# Predicted interface of a three-helix contact surface on a DNA-binding domain

## The site and the starting interface

The most distinctive residue of this site is the target's last: a tyrosine at the very C-terminus, exposed beside a helix rich in charged side chains. The target is a DNA binding domain-containing protein from Desulfobacterales, and the binder is a 94-residue helical miniprotein. Structures and binding outcomes alike were computed with a prediction model; nothing was tested in the laboratory.

Target sequence: MSKTIQTGNIKDILENIIPISEAPEKISIAEKTLRNWRSQGIYPQLFIKLGGKVFVDLSELAKIVTLQKEEAVEKMKRLGLEY

Starting binder sequence: SFSLEDELYMNQFMLKFMDKDPEAFKKIMRRVQERRRRREAGEEIDEEEDEELQAAIDAFQSENNIPEEEANANLAEELDYFEAFEDALQEFAQ

In silico complex, binder last:
């Protein structure tokens, strides 16, 4: 399911979302990859429907990458590796 | 650096490796970290160590039934992939 747009923060939303068709050029992710994720229900928080079009929320994407790195560092430290 | 799509897949891939065989992964990453440290210290490339490390990576992938389409990667690219992961984590932890 797509994320509901935050009311009252339109300027920040517009600065942090892009049309899914612009993703290859702007964030180096293939449009097909993103549409597959949306179809499969993977990372549903990334996708916003506006006027029948699909957009990608860049702030949510950044959170996903950050969480992956946090988990990786934590696991590496538990294995005894220095970070 | 590599693309955001590559980074997302790399992180997911390495997290799965850590879960599947954490002790084998730890041994590989200790050697990757030491390789990175020697490179940053300006030391010459130790080709014998690189060959042994690549063989350990290959053995780890074989023992853990890594999909064949992923196993078609160039051997040098596989070591570079592990090193790219380490570099990204070191930068993030800074």
């Amino acid at each position: 399911m797509s994320k509901t747009i935050q009311t009252g923060n339109i300027k920040d939303i517009l600065e942090n979302i892009i049309p899914i068709s612009e993703a290859p050029e702007k964030i180096s992710i293939a449009e097909k990859t993103l549409r597959n994720w949306r179809s499969q229900g993977i990372y549903p928080q990334l996708f916003i429907k506006l006027g029948g079009k699909v957009f990608v929320d860049l702030s949510e994407l950044a959170k996903i990458v950050t969480l992956q790195k946090e988990e990786a560092v934590e696991k590496m430290k538990r294995l005894g590796l220095e970070y | 650096s590599f693309s955001l799509e590559d980074e997302l897949y790399m992180n997911q891939f390495m997290l799965k490796f850590m879960d599947k065989d954490p002790e084998a992964f730890k041994k590989i990453m200790r050697r990757v970290q030491e390789r990175r440290r020697r490179r940053e210290a300006g030391e010459e490339i130790d080709e014998e160590e690189d060959e042994e490390l690549q063989a350990a990576i290959d053995a780890f992938q074989s023992e853990n039934n890594i999909p064949e389409e992923e196993a078609n990667a160039n051997l040098a690219e596989e070591l570079d992939y592990f090193e790219a992961f380490e570099d990204a984590l070191q930068e993030f932890a800074q």

In the starting model, that terminal residue, Tyr83, met Gln33 on the binder's helix 2 and Glu86, Leu89, Gln90 and Ala93 on its helix 5. The binder's helix 1 ran along the target's charged helix, where Glu7 paired with the target's Lys69 and Asp19 with its Lys75. Between these salt bridges, binder Leu15 and Met18 packed on the target's Ala72 and its neighbors. Each candidate below was compared with the incumbent, the best design so far.

## Helix 1 and the facing edge of helix 2

The first candidate carried two helix 1 mutations, tryptophan in place of Leu8 and glutamine in place of Asp19. With both applied, binding was predicted to go down by a large margin, and the incumbent stayed. Leu8 had packed on the target's Trp37 and Val65, and its backbone had hydrogen-bonded to Gln68; Asp19 had formed the salt bridge with the target's Lys75. The model placed neither new side chain reliably, so no replacement contacts could be read. Loss of the negative charge facing Lys75 probably contributed, though the two mutations were not separated.

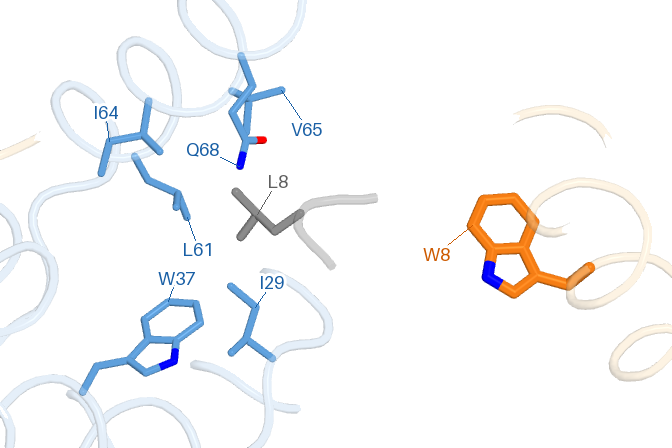
Tryptophan (orange) in place of Leu8 (gray), laid onto the earlier design's pose, with the target's Ile29, Trp37, Leu61, Ile64, Val65 and Gln68 in blue. Dashes in these pictures mark polar contacts in a single prediction; a bond that most other predictions lack is treated as absent in the text.

The next candidate combined aspartate in place of Glu5 on helix 1 with methionine in place of Phe25 on helix 2. Against the target, this form was predicted to perform far worse than the incumbent, which was kept. Glu5 had packed on the target's Ile29 and Thr33 and hydrogen-bonded to Thr33 and to the backbone of Ala30, while Phe25 had packed on Met76. The altered binder had no trustworthy placement. Aspartate keeps the charge but is shorter, so it may not have reached the same partners; the share due to Phe25 is unknown.

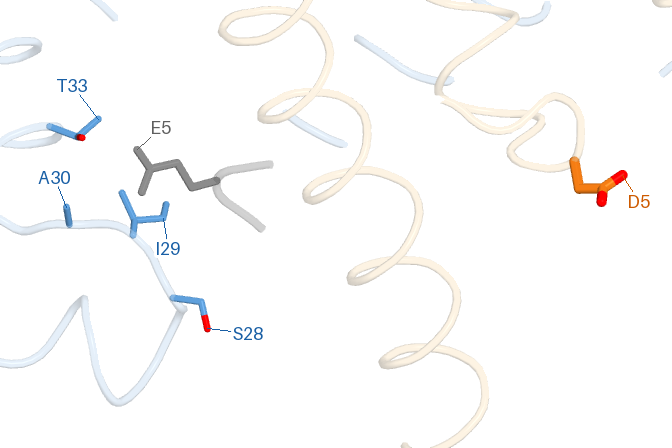
Aspartate in place of Glu5, laid onto the earlier design's pose, near the target's Ser28, Ile29, Ala30 and Thr33.

Two further helix 1 mutations followed, alanine in place of Glu7 and isoleucine in place of Gln12. Binding of this variant was predicted to be weaker than that of the incumbent, and neither mutation was carried forward. Glu7 had paired with the target's Lys69, and Gln12 had hydrogen-bonded to its Tyr43. Alanine made no lasting contact, and isoleucine only grazed the target's Gln68. Binder Glu86 picked up a salt bridge with Lys69, but binder Phe85 lost its packing on Ala72. The likeliest reason is that two polar side chains gave way to two that cannot make such bonds.

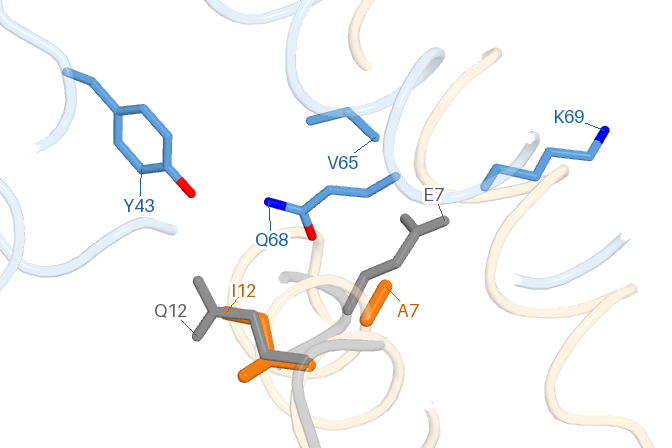
Isoleucine in place of Gln12 and alanine in place of Glu7, near the target's Tyr43, Val65, Gln68 and Lys69.

On helix 2, a candidate carried a single mutation, tryptophan in place of Lys26. The entry for this variant read as a severely impaired binder, by prediction, and the incumbent stayed. Lys26 had packed on the target's Leu79 and hydrogen-bonded to that residue's backbone. The tryptophan form could not be positioned with confidence. A bulky aromatic ring may simply have been a poor substitute for a slim, flexible, charged chain here.

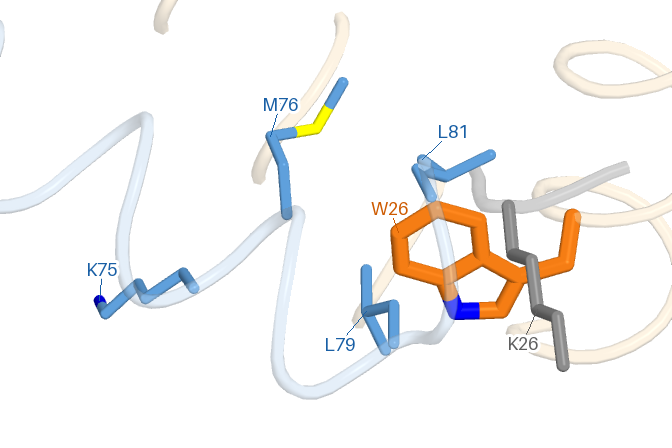
Tryptophan in place of Lys26, laid onto the earlier design's pose, near the target's Lys75, Met76, Leu79 and Leu81.

## Around Gln68, Lys69 and Tyr83

The next candidate paired tyrosine in place of Asn11, on helix 1, with leucine in place of Glu86, on helix 5. The predicted effect on binding was positive, and both mutations were carried forward into a new incumbent. Asn11 had touched only the target's Gln68, by packing and a hydrogen bond; Tyr11 packed on Gln68, Lys69 and Ala72. Glu86 had both packed on and hydrogen-bonded to the target's Tyr83, whereas Leu86 only packed on it. Binder Leu89 moved from Lys69 to Met76, and Lys26 lost its hydrogen bond to Leu79. The broader coverage by the larger tyrosine plausibly helped, but the gain belongs to the pair as tested.

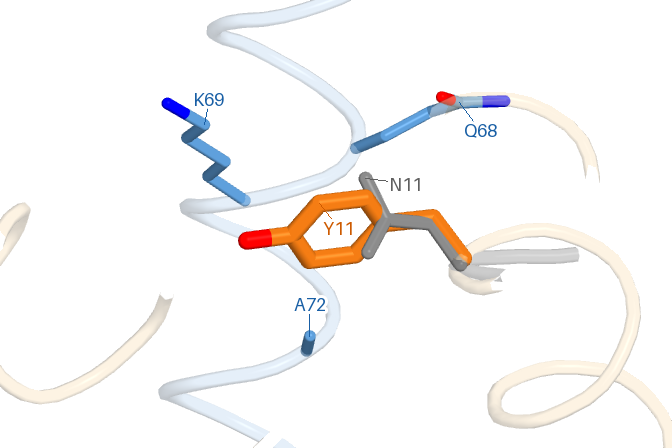
Tyrosine in place of Asn11, near the target's Gln68, Lys69 and Ala72.

Valine in place of Glu5 was then combined with phenylalanine in place of Gln33 on helix 2. With these applied, binding was predicted to go down, and the incumbent was retained. Valine kept the packing on the target's Ile29 but lost Thr33 and both hydrogen bonds. Gln33 had hydrogen-bonded to the backbone of the target's Glu82; phenylalanine packed on Leu81 and Tyr83 instead, while binder Arg30 lost its own packing on Leu81. The result may reflect hydrogen bonds that neither hydrophobic side chain could replace.

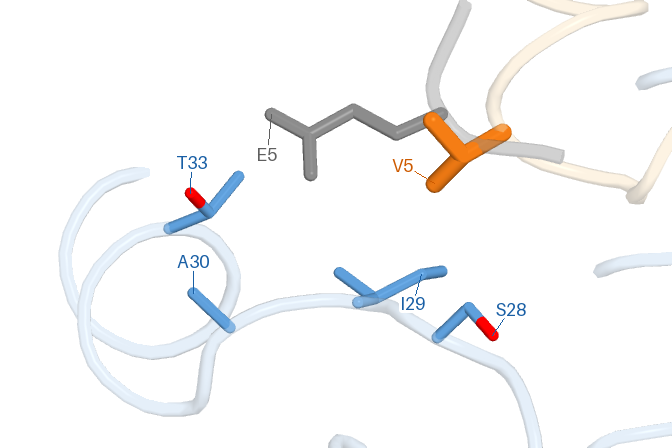
Valine in place of Glu5, near the target's Ser28, Ile29, Ala30 and Thr33.

On helix 5, serine was tested in place of Ala88. Against the target, the serine form was predicted to perform better than the incumbent, and it became the new one. The contacts do not explain this. Ala88 had no lasting contact with the target, Ser88 came only marginally near Lys69, and binder Leu8 lost its packing on Val65.

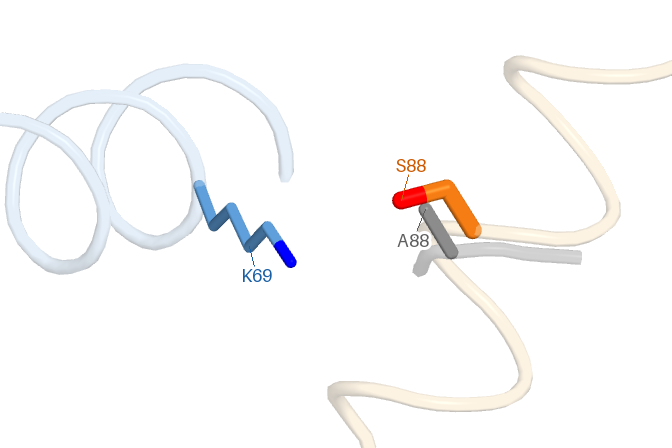
Serine in place of Ala88, near the target's Lys69.

The following candidate put asparagine in place of Gln33 and threonine in place of Ser88. Its binding was predicted to be weaker than that of the incumbent, so Gln33 and Ser88 were kept. Here too the contacts offered no explanation: asparagine preserved the hydrogen bond to the backbone of the target's Glu82, and threonine packed on Lys69 more firmly than serine had. Added contact at position 88 evidently did not guarantee a better prediction.

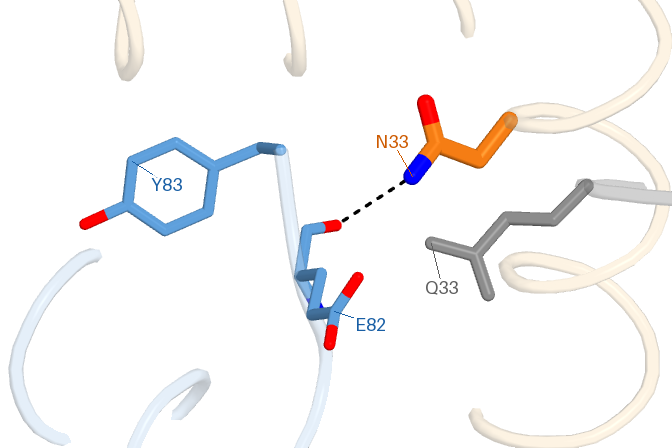
Asparagine in place of Gln33, near the target's Glu82 and Tyr83.

## The middle of helix 1 against Ala72 and Lys75

Next came lysine in place of Tyr9 with leucine in place of Tyr11. The entry for this variant was, by prediction, an impaired binder, and both tyrosines remained. Tyr9 had made only slight contact with the target's Thr33, and lysine made none that lasted. Leu11 still packed on Gln68 and Lys69 but no longer on Ala72. Binder Leu8 regained Val65 and Gln12 gained a hydrogen bond to Gln68, yet binder Phe25 lost both Met76 and Leu79. Leucine's smaller surface probably covered less of the target than tyrosine's, although the two mutations were made together.

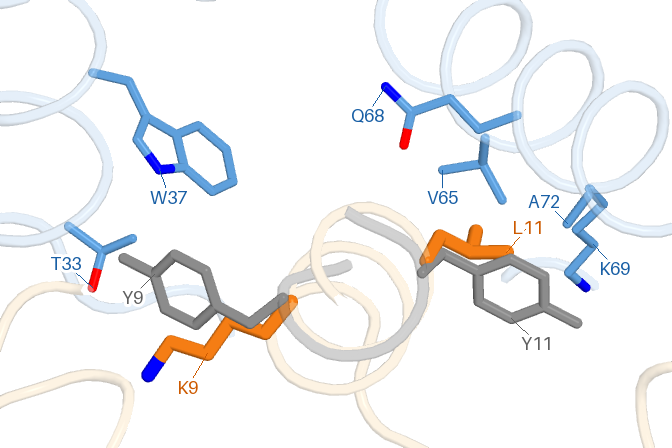
Leucine in place of Tyr11 and lysine in place of Tyr9, near the target's Thr33, Trp37, Val65, Gln68, Lys69 and Ala72.

Proline in place of Leu15 was tested alone. The predicted effect on binding was strongly negative, and Leu15 stayed. Leucine had packed on the target's Glu71, Ala72 and Lys75; proline kept only Lys75, and binder Phe85 lost its contact with Met76. Because proline disfavors the interior of a helix, the mutation may have disturbed helix 1 itself as well as its packing.

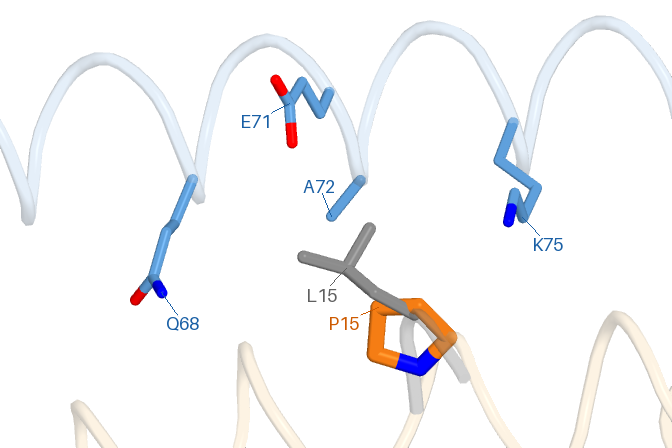
Proline in place of Leu15, near the target's Gln68, Glu71, Ala72 and Lys75.

Another candidate joined arginine in place of Met18 on helix 1 to leucine in place of Arg30 on helix 2. With these applied, binding was predicted to go down sharply, and the incumbent was unchanged. Met18 had packed on the target's Lys75, Met76 and Leu79, and Arg30 on Leu81. No reliable arrangement of the new side chains emerged. Arginine would have brought a positive charge toward Lys75, a plausible cost, but the mutation at position 30 clouds the reading.

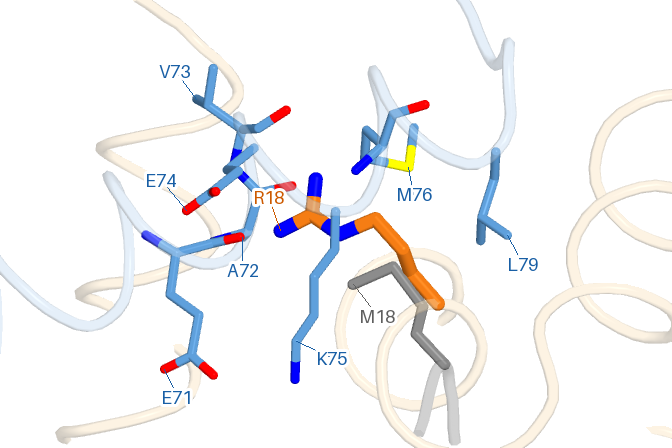
Arginine in place of Met18, laid onto the earlier design's pose, near the target's Glu71, Ala72, Val73, Glu74, Lys75, Met76 and Leu79.

## Leu89 and its helix 1 neighbors

On helix 5, valine was placed alone at position 89, in place of leucine. Against the target, the valine form was predicted to perform about on a par with the incumbent, and leucine was retained. Both side chains packed on the target's Met76 and Tyr83, though binder Phe25 lost its contact with Met76. The similar hydrophobic character of the two residues probably accounts for the small difference.

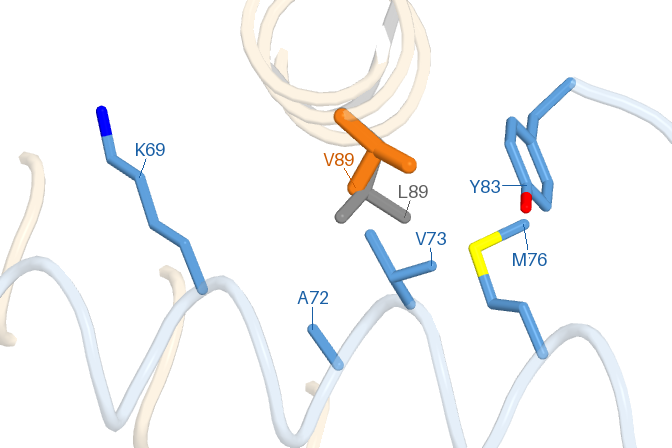
Valine in place of Leu89, near the target's Lys69, Ala72, Val73, Met76 and Tyr83.

Back on helix 1, glutamine in place of Tyr11 was combined with tryptophan in place of Leu15. The binding of this variant was predicted to be far weaker than that of the incumbent, and neither mutation was kept. Gln11 made only faint contact with Gln68, Lys69 and Ala72, where tyrosine had packed on all three. Trp15 held the target's Glu71 and Lys75 but lost Ala72, and binder Met18 and Leu89 both lost Met76. Replacing an aromatic ring with a smaller polar chain likely cost packing, although tryptophan's share cannot be separated.

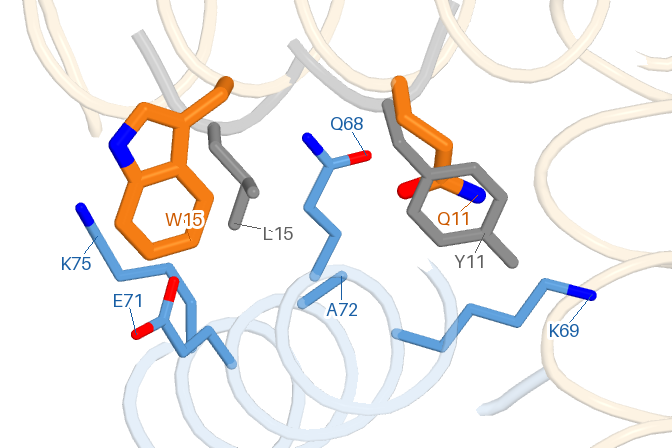
Tryptophan in place of Leu15 and glutamine in place of Tyr11, near the target's Gln68, Lys69, Glu71, Ala72 and Lys75.

Aspartate in place of Leu15 was then paired with tryptophan in place of Met18. The entry for this variant was a badly impaired binder, by prediction, and the incumbent stood. Asp15 formed a salt bridge with the target's Lys75, but Asp19 lost its own, and the leucine's packing on Glu71 and Ala72 disappeared. Trp18 packed on Lys75, Arg78 and Leu79, giving up Met76, and binder Phe85 lost Ala72 and Met76. The new charge pair apparently replaced an existing one at the expense of hydrophobic contact.

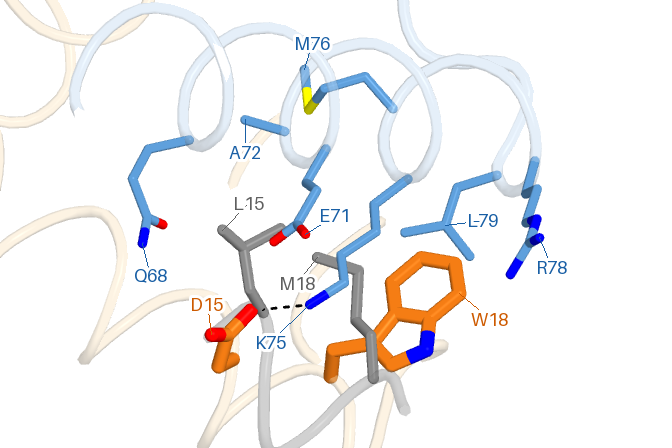
Tryptophan in place of Met18 and aspartate in place of Leu15, near the target's Gln68, Glu71, Ala72, Lys75, Met76, Arg78 and Leu79.

A further candidate combined tyrosine in place of Lys26 with glycine in place of Leu89. The predicted effect on binding was strongly negative, and both original residues remained. Lys26 had packed on the target's Leu79 and Leu81; tyrosine kept only Leu81. Gly89 lost Met76 and scarcely met Tyr83, while binder Glu7 lost its salt bridge with Lys69. Glycine has no side chain with which to fill leucine's place, a probable but unisolated cause.

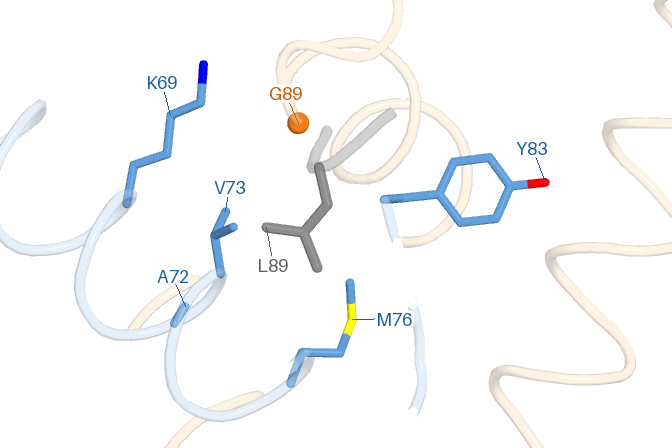
Glycine in place of Leu89, near the target's Lys69, Ala72, Val73, Met76 and Tyr83.

## The charge facing Lys75

Serine in place of Asp19, on helix 1, was tested alone. With it applied, binding was predicted to go down by a large margin, and Asp19 was kept. The aspartate had paired with the target's Lys75 despite lying close to the like-charged Glu71; serine scarcely touched Lys75. Binder Glu7 also lost its salt bridge with Lys69, and Tyr11 its packing on Ala72. Serine carries no charge to offer Lys75, which is the simplest explanation.

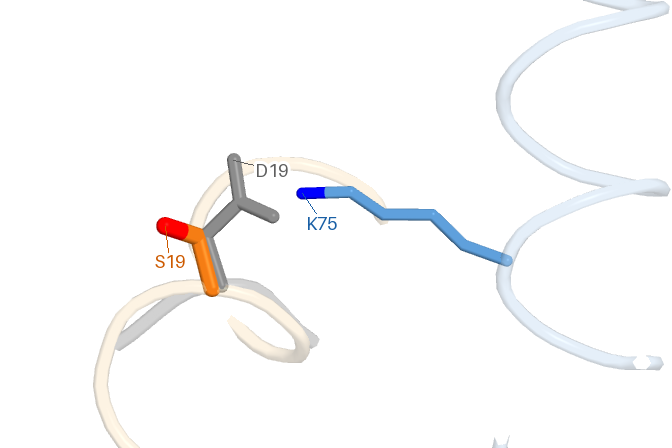
Serine in place of Asp19, near the target's Lys75.

## The resulting design

The overall best was the incumbent carrying Tyr11, Leu86 and Ser88, predicted to bind far better than the starting design.

Final binder sequence: SFSLEDELYMYQFMLKFMDKDPEAFKKIMRRVQERRRRREAGEEIDEEEDEELQAAIDAFQSENNIPEEEANANLAEELDYFEAFLDSLQEFAQ

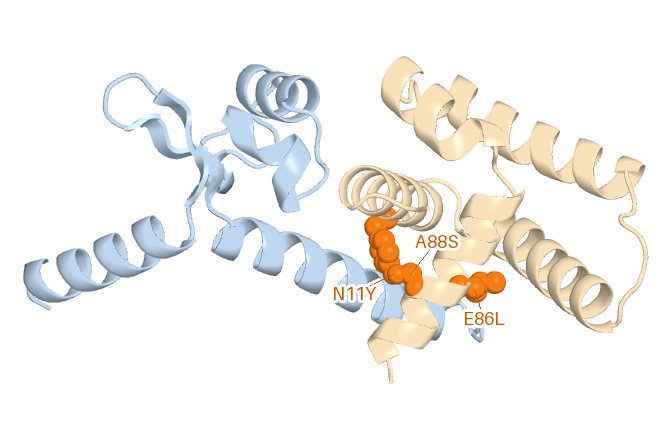
The whole final complex, with the target in pale blue, the binder in pale orange and the side chains that differ from the start as orange spheres.

## What this site asks of a binder

The predictions favor a helix 1 that alternates charge with hydrophobic packing. Position 19 has the clearest demand: an acid facing the target's Lys75, since serine alone was predicted to be far worse. Position 15 favors leucine against Ala72 and its neighbors; proline alone was strongly disfavored, and tryptophan and aspartate fared badly in combinations. Methionine at 18 and tyrosine at 11 also appear preferred, but their replacements were always tested with other mutations. The same caution applies to glutamate at 5, near Ala30 and Thr33, to glutamate at 7, facing Lys69, and to leucine at 8, against Trp37.

On helix 2, position 26 favors lysine beside Leu79 and Leu81, and a bulky aromatic is best avoided, as tryptophan alone showed. Gln33 remains the preferred partner for the Glu82 backbone, without isolated proof. On helix 5, position 89 needs a hydrophobic side chain for Met76 and Tyr83, and leucine and valine were nearly interchangeable. Leucine at 86 suits Tyr83 as part of a favorable pair, and serine at 88 was favored for reasons the contacts do not reveal.

What the predictions most consistently disfavor is removing the acid opposite Lys75 or breaking the packing around Ala72. A new contact was not enough when established ones were lost.